Client: The target is a bacterial HigA family addiction module antidote protein, the antitoxin of a toxin-antitoxin pair.

Its sequence is: MTTEQLTSIHPGEILLEDFIKQLGVSQYRLCKDISVQPRRINQIVRGERSITAETALRLSRYFGTSDRSWLNLNSL

The starting antibody Fv is: VH: QVQLVQSGAEVKKPGASVKVSCKAFGYNFTSGLMHWVRQAPGQGLEWVGWIFPNRDMARYAQKFQGRVTMTRDTSISTAYMELSRLRSDDTAVYYCARASEESFSRIESWGQGTMVTVSS VL: DIQMTQSPSSVSASVGDRVTIACQASQYISYMLNWYQQRPGKAPQLLIYKASNLHSGVPSRFSGSGSGTDFTLTINSLQPEDFATYYCQQHLELPITFGGGTKLEIK

Here is the predicted structure of the unmutated complex.
């Protein structure tokens, strides 16, 4: 990338841009399918909330990603 | 270690249908999207659609809507693309291709391609 | 739909040359652009994702730059195995669309 260090990207941006938008599903529909409150997903996407272990597991099951992929993003 | 093995070449007449298979090896088949991309001889790449095996969802480019169906059988880790009412301009190599676990739009692993020839 | 326009459509170059390939999107796509290499008779292979990130195993002579609508793939010190066709691909929205390709030929 550049030689200058950029501000780290919140996991919510990755969730929105690399997964939700690519499936063409609404945040509301995702929330229904994974049984998570819409406000929680909205706050994660906006960068206002971190991804908990429980939410990470539900996202991993839905998207078919490893259960650690979302948690690893929190620690970056 | 990801490997996608496609079914063999097909020769079809106009109006027929073709069903191409793509068997996945070396990863959890339900992890990520399976794209289908075609390439007419001497031409560029054209996206046909994707299937999301984990939730049995599919999306198709508008050009193919009504003529293409993408399905999967998770018990044998295999995706399928069926294209109906074939015409000569459907002659192309059809690729299945798996998206990265890190992004559904980052196409990392491609099958070897299946040549479908439509001629009278 | 987002149209992707590549230029040039073909280029002749010698081993050791520096080659630049352009890709232009019909609308703003931020950094949502990938580059693929297709050698003759082979399936495409991912080179670069999100405009500038090298995919695992891709030689450092490849680099990508740009954002918004204008993107560039650069190959420094061209090698014999680099003679192939290169495609850009946007991934901001469906349908996924590719550029028309740039064929890199040996001079």

Where is the site?

Consultant: It centers on the target's helical residues D18, F19, Q22, L23 and R61 to F63, with G24 and G64 in adjoining loops. All structures and outcomes here are computational predictions, not measurements. Numbering is sequential along each chain. HC and LC mark the antibody's heavy and light chains, and unmarked residues are the target's. Each mutant is compared with the parent, the best design so far.

Client: What does HC R59G do? The arginine hydrogen-bonds to the G24 backbone.

Consultant: Predicted binding is weaker, so the parent stays. Glycine only grazes Q22 and L23, and the antibody sits differently. A long, positive side chain here may help set its orientation.

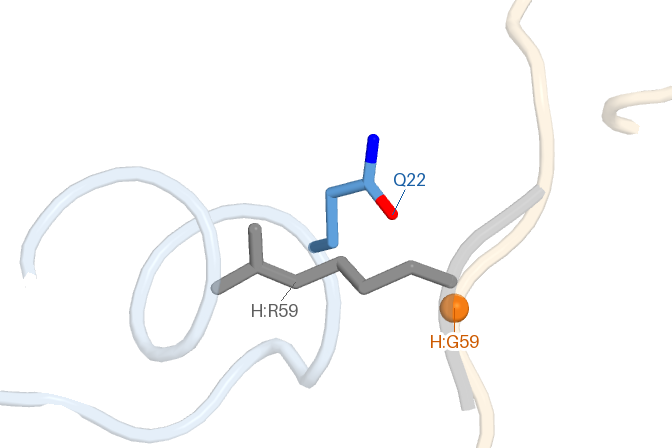
HC R59G near Q22, with the old binder overlaid on the new pose, the old side chain gray, the new orange and target residues blue. In every panel, a dashed line is a polar contact in that particular model; some don't hold up in repeat predictions, and the text doesn't count them.

Client: And HC N54H, in CDR-H2? The asparagine hydrogen-bonds to the backbone of R61 and Y62.

Consultant: It is computed to be favorable and becomes the parent. Histidine keeps the R61 bond, gives up the other and lies against G64. A flat ring probably suits the backbone that glycine leaves exposed.

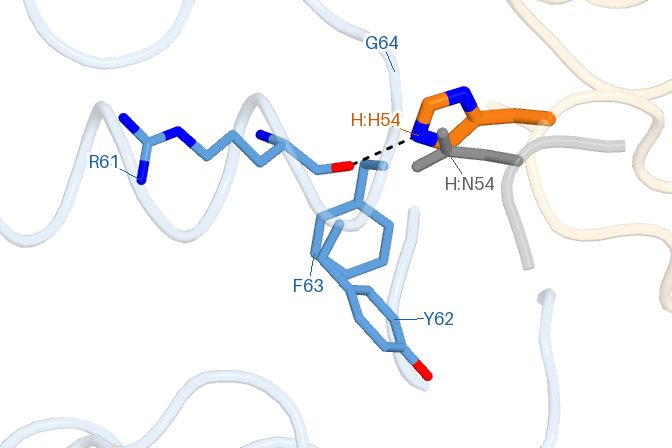
HC N54H with R61, Y62, F63 and G64.

Client: In CDR-L3, LC L92 only brushes E17, K21 and Q22. What about LC L92S?

Consultant: Computed binding goes up, and the change is carried forward. Serine just skims K21, while HC R59 settles against G24. A small polar residue may suit this charged edge better than a poorly buried leucine.

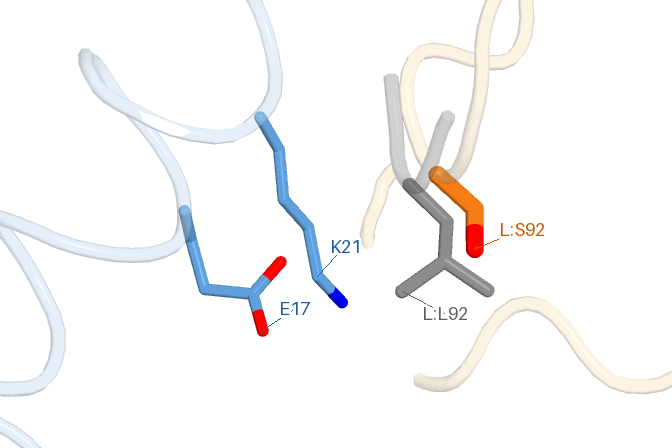
LC L92S beside E17 and K21.

Client: How does HC S105H fare? This CDR-H3 serine rests against Q22.

Consultant: Predicted binding is about the same, so serine stays. Histidine touches Q22 and adds packing and a hydrogen bond with D18, but extra contacts need not bring a net gain.

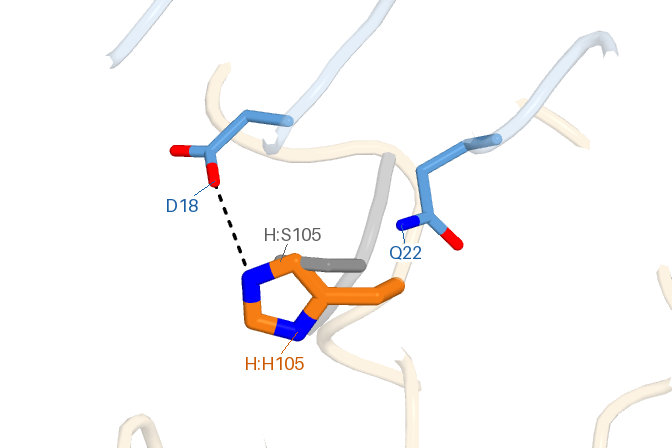
HC S105H with D18 and Q22.

Client: What about LC S52T, at a CDR-L2 position with no steady target contact?

Consultant: It is computed to be neutral and is not kept. Threonine makes no lasting contact either, which probably explains it, although HC H54 picks up F63.

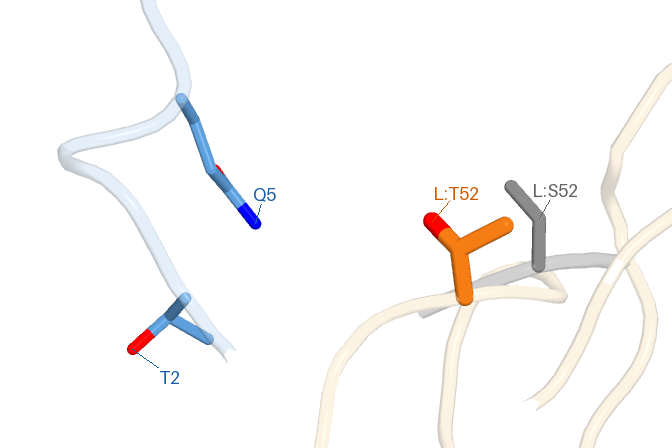
LC S52T with the target's T2 and Q5.

Client: Suppose LC S52T comes with HC R59K. The arginine now lies against G24 and bonds to the L23 and G24 backbone.

Consultant: Computed binding holds level, and the parent stays. Lysine keeps the G24 contacts, the threonine reaches the target's L6, and LC Y31 meets E13. Lysine seems an adequate substitute.

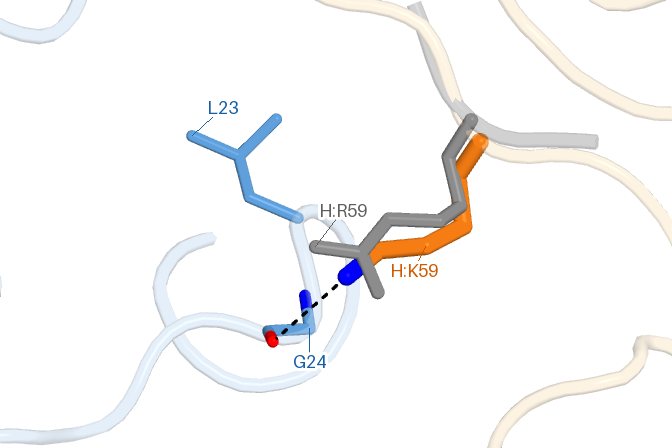
The double mutant's HC R59K change, with L23 and G24.

Client: And HC R59K alone, replacing that same arginine?

Consultant: Again predicted binding is essentially unchanged, and arginine stays. This time lysine scarcely reaches L23 and G24, suggesting that length or charge matters more than those hydrogen bonds.

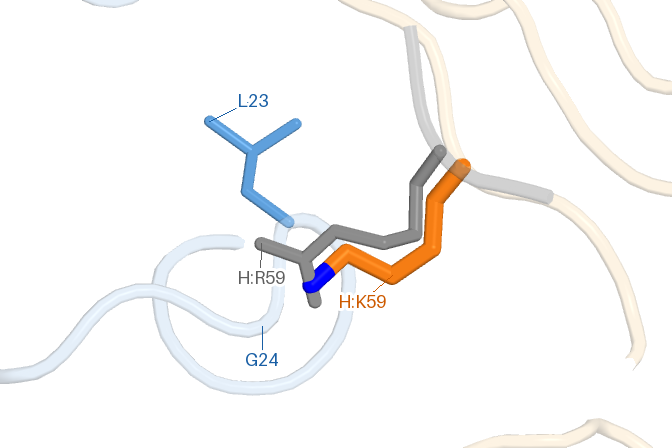
HC R59K with L23 and G24.

Client: HC F104, in CDR-H3, nestles among F19, Q22, L23 and F63, with a backbone-to-backbone hydrogen bond to D18. What happens with HC F104G?

Consultant: Computed binding goes down sharply, and the change is dropped. The antibody can no longer be placed reliably. The ring likely anchors it in a largely hydrophobic pocket between the helices.

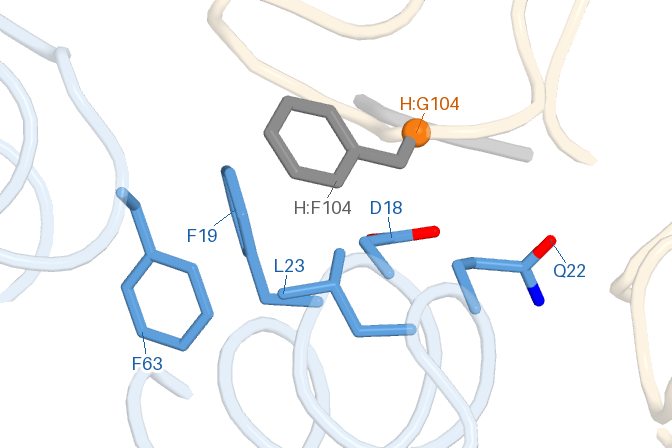
HC F104G with D18, F19, Q22, L23 and F63.

Client: What of HC R55F, in CDR-H2? The parent's arginine leans on Y62.

Consultant: It is computed to be strongly unfavorable, so arginine stays. Phenylalanine still meets Y62, but HC H54 loses G64 and HC E101 loses T65. The rigid ring may disturb the fit. Charge could also matter, since the arginine pairs with D33 in the starting design, though not in this parent.

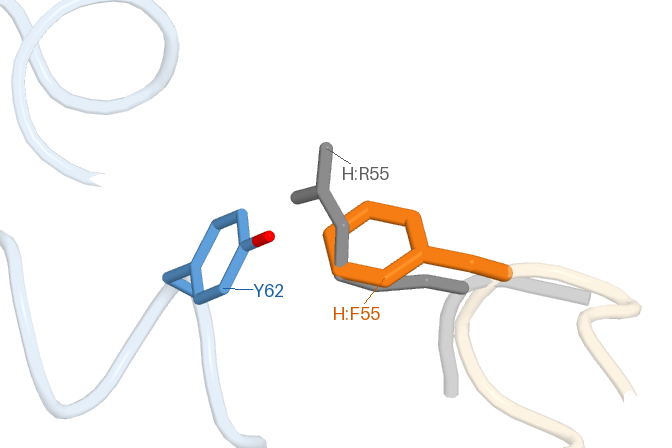
HC R55F against Y62.

Client: Take HC H54N with HC F104G. The histidine contacts R61 and G64, and the phenylalanine fills its pocket.

Consultant: Predicted binding is far weaker, and neither is kept. Asparagine bonds to the R61 and Y62 backbone, while glycine retains only the D18 bond. HC F52 gains Y62 and HC S105 bonds to Q22, but HC E101 loses T65. The emptied pocket probably dominates, given the result for HC F104G alone.

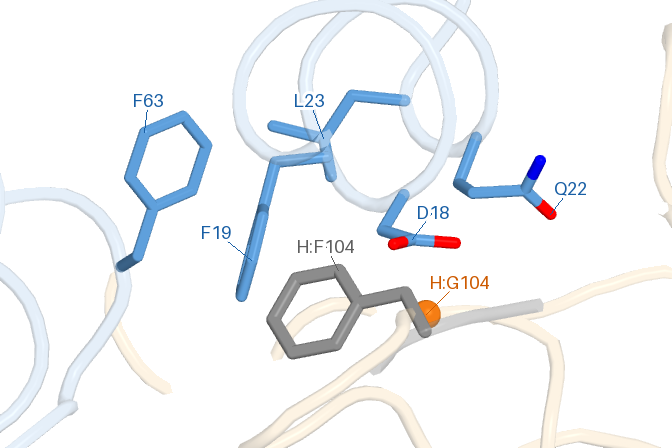
The HC F104G change of this pair, with D18, F19, Q22, L23 and F63.

Client: What if HC F104G is paired with LC H91S? That CDR-L3 histidine bonds to Q22 through its own backbone.

Consultant: Computed binding falls steeply, and the parent stays. Both positions keep their backbone bonds, and HC S103, HC G104 and HC S105 gain bonds to Q22. HC W50 loses its bond to Q22, and HC S103 its bond to D18. Rearranged polar contacts apparently cannot replace the buried ring.

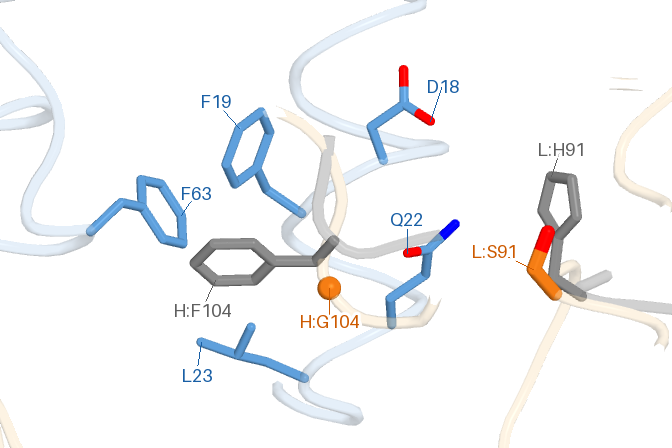
HC F104G and LC H91S with D18, F19, Q22, L23 and F63.

Client: How about HC H54F, where histidine bonds to the R61 backbone and covers G64?

Consultant: It is computed to be neutral, so histidine remains. Phenylalanine lacks the hydrogen bond but spreads over R61, Y62, F63 and G64. Ring packing looks like the useful property they share.

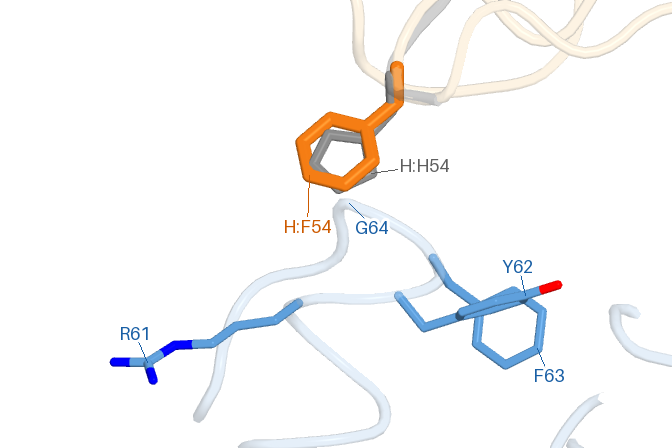
HC H54F with R61, Y62, F63 and G64.

Client: And HC A99T with LC H91S? The CDR-H3 alanine has no steady target contact, and the histidine has its backbone bond to Q22.

Consultant: Predicted binding is stronger, and both changes enter the parent. Threonine stays off the target, serine keeps the Q22 bond, and HC R59 loses its packing against G24. These contacts do not explain the gain, and neither change can be credited alone.

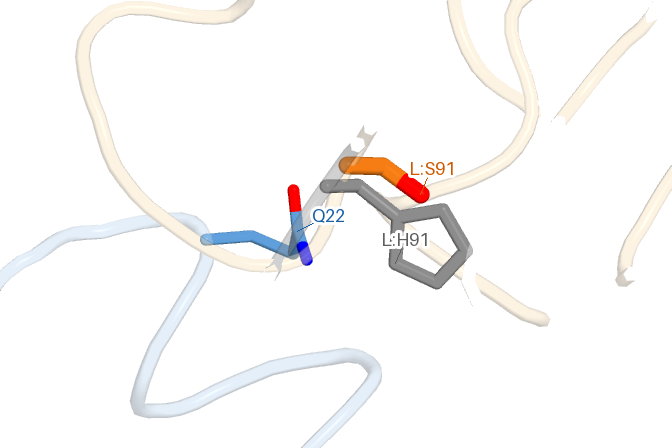
LC H91S beside Q22.

Client: What about HC M57E with LC S91Y? The CDR-H2 methionine lightly touches L23, V25 and Y62, and the serine bonds to Q22.

Consultant: The pair is computed to be unfavorable and is set aside. Glutamate makes no stable contact, while tyrosine keeps the backbone bond and presses on Q22. HC R55 pairs with D33 and HC S105 packs against D18, but LC K50 loses its salt bridge to D18. Either charge near a hydrophobic patch or bulk beside Q22 could be responsible.

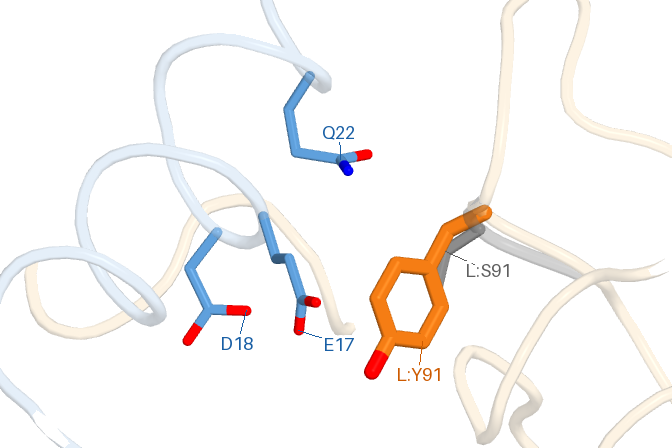
LC S91Y with E17, D18 and Q22.

Client: HC L33, in CDR-H1, sits against L23. What does HC L33F do?

Consultant: Computed binding goes down, so leucine stays. The ring touches Q22 and L23, HC M57 gains L23, and HC H54 bonds to the G64 backbone. However, HC F104 loses L23 and HC W50 loses its Q22 backbone bond. The larger residue probably crowds its neighbors.

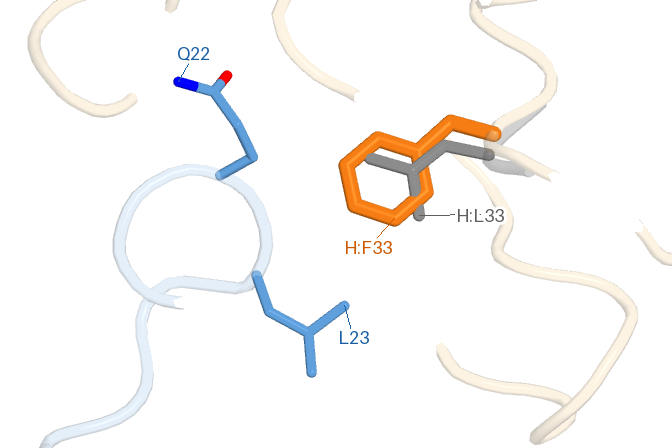
HC L33F with Q22 and L23.

Client: And HC F52V? This CDR-H2 ring contacts L23 and F63.

Consultant: Predicted binding is weaker, and phenylalanine stays. Valine only grazes L23, and seems too short to span the two hydrophobic residues.

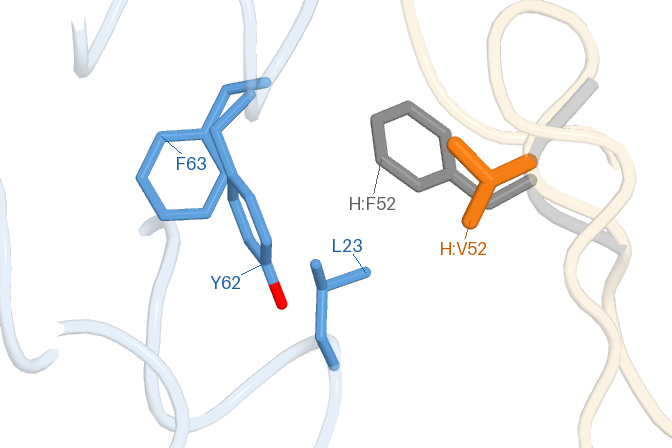
HC F52V with L23, Y62 and F63.

Client: How does HC R55E fare with LC Y31N? The arginine rests on Y62, and the CDR-L1 tyrosine hydrogen-bonds to E13.

Consultant: The mutant is computed to be strongly unfavorable and is discarded. Glutamate hardly reaches R61 and Y62, asparagine has no steady contact, and HC L33 loses L23. A negative charge near D33 may be repelled, but that cannot be separated from losing the E13 bond.

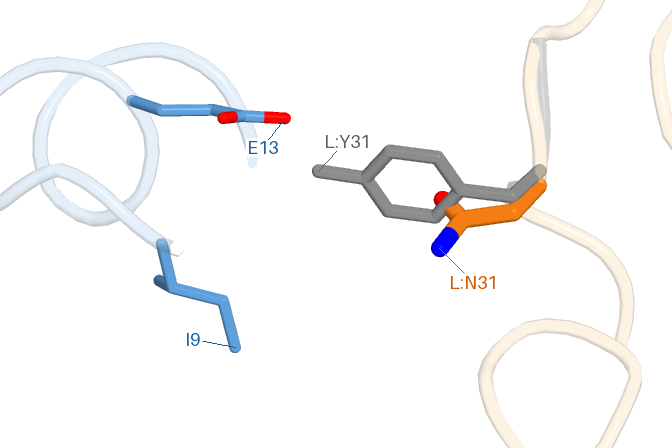
LC Y31N with I9 and E13.

Client: What about HC F52I with HC F104Q? Both rings touch L23 and F63, and HC F104 also meets D18, F19 and Q22.

Consultant: Predicted binding is far weaker, so the parent stands. Isoleucine keeps L23, and glutamine keeps F19, Q22 and the D18 backbone bond, but neither reaches F63. HC H54 gains bonds to the Y62 and G64 backbone, and HC E101 to S66. Lost aromatic packing is the likely cost, with each change's share unknown.

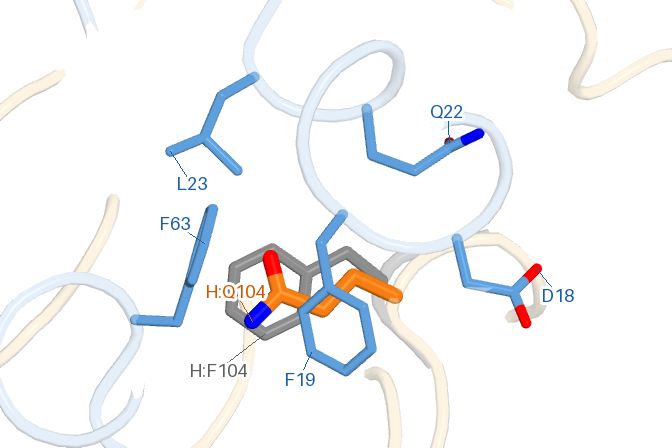
HC F104Q with D18, F19, Q22, L23 and F63.

Client: Which design ranks best overall?

Consultant: The one carrying HC N54H, HC A99T, LC H91S and LC L92S. Its predicted binding is far stronger than the starting design's, and its interface is modelled with confidence.

Its sequence is: VH: QVQLVQSGAEVKKPGASVKVSCKAFGYNFTSGLMHWVRQAPGQGLEWVGWIFPHRDMARYAQKFQGRVTMTRDTSISTAYMELSRLRSDDTAVYYCARTSEESFSRIESWGQGTMVTVSS VL: DIQMTQSPSSVSASVGDRVTIACQASQYISYMLNWYQQRPGKAPQLLIYKASNLHSGVPSRFSGSGSGTDFTLTINSLQPEDFATYYCQQSSELPITFGGGTKLEIK

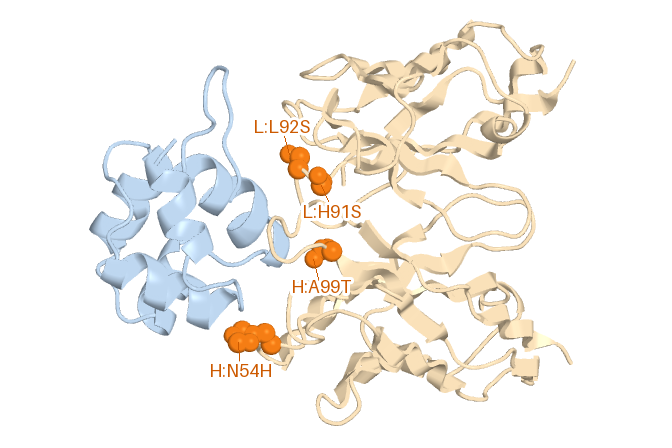
The whole final complex, with the target pale blue, the binder pale orange and side chains that differ from the start as orange spheres.

Client: So what does this target want from a binder?

Consultant: The predictions favor hydrophobic cover for F19, L23 and F63: phenylalanine at HC 104 and HC 52, with HC W50 and the modestly sized HC L33 against L23. Beside this core, they favor a ring at HC 54 over G64, arginine at HC 55 on Y62, and arginine or lysine at HC 59 near G24.

On the polar side, the best model has HC S103, HC S105 and LC K50 engaging D18, and LC Y31 bonding to E13. Serine is favored at LC 92, and at LC 91 together with threonine at HC 99. The predictions argue against removing the core rings, enlarging HC 33 or putting glycine at HC 59, and, less certainly, against acidic residues at HC 55 and HC 57. Added hydrogen bonds do not make up for lost core packing in these models.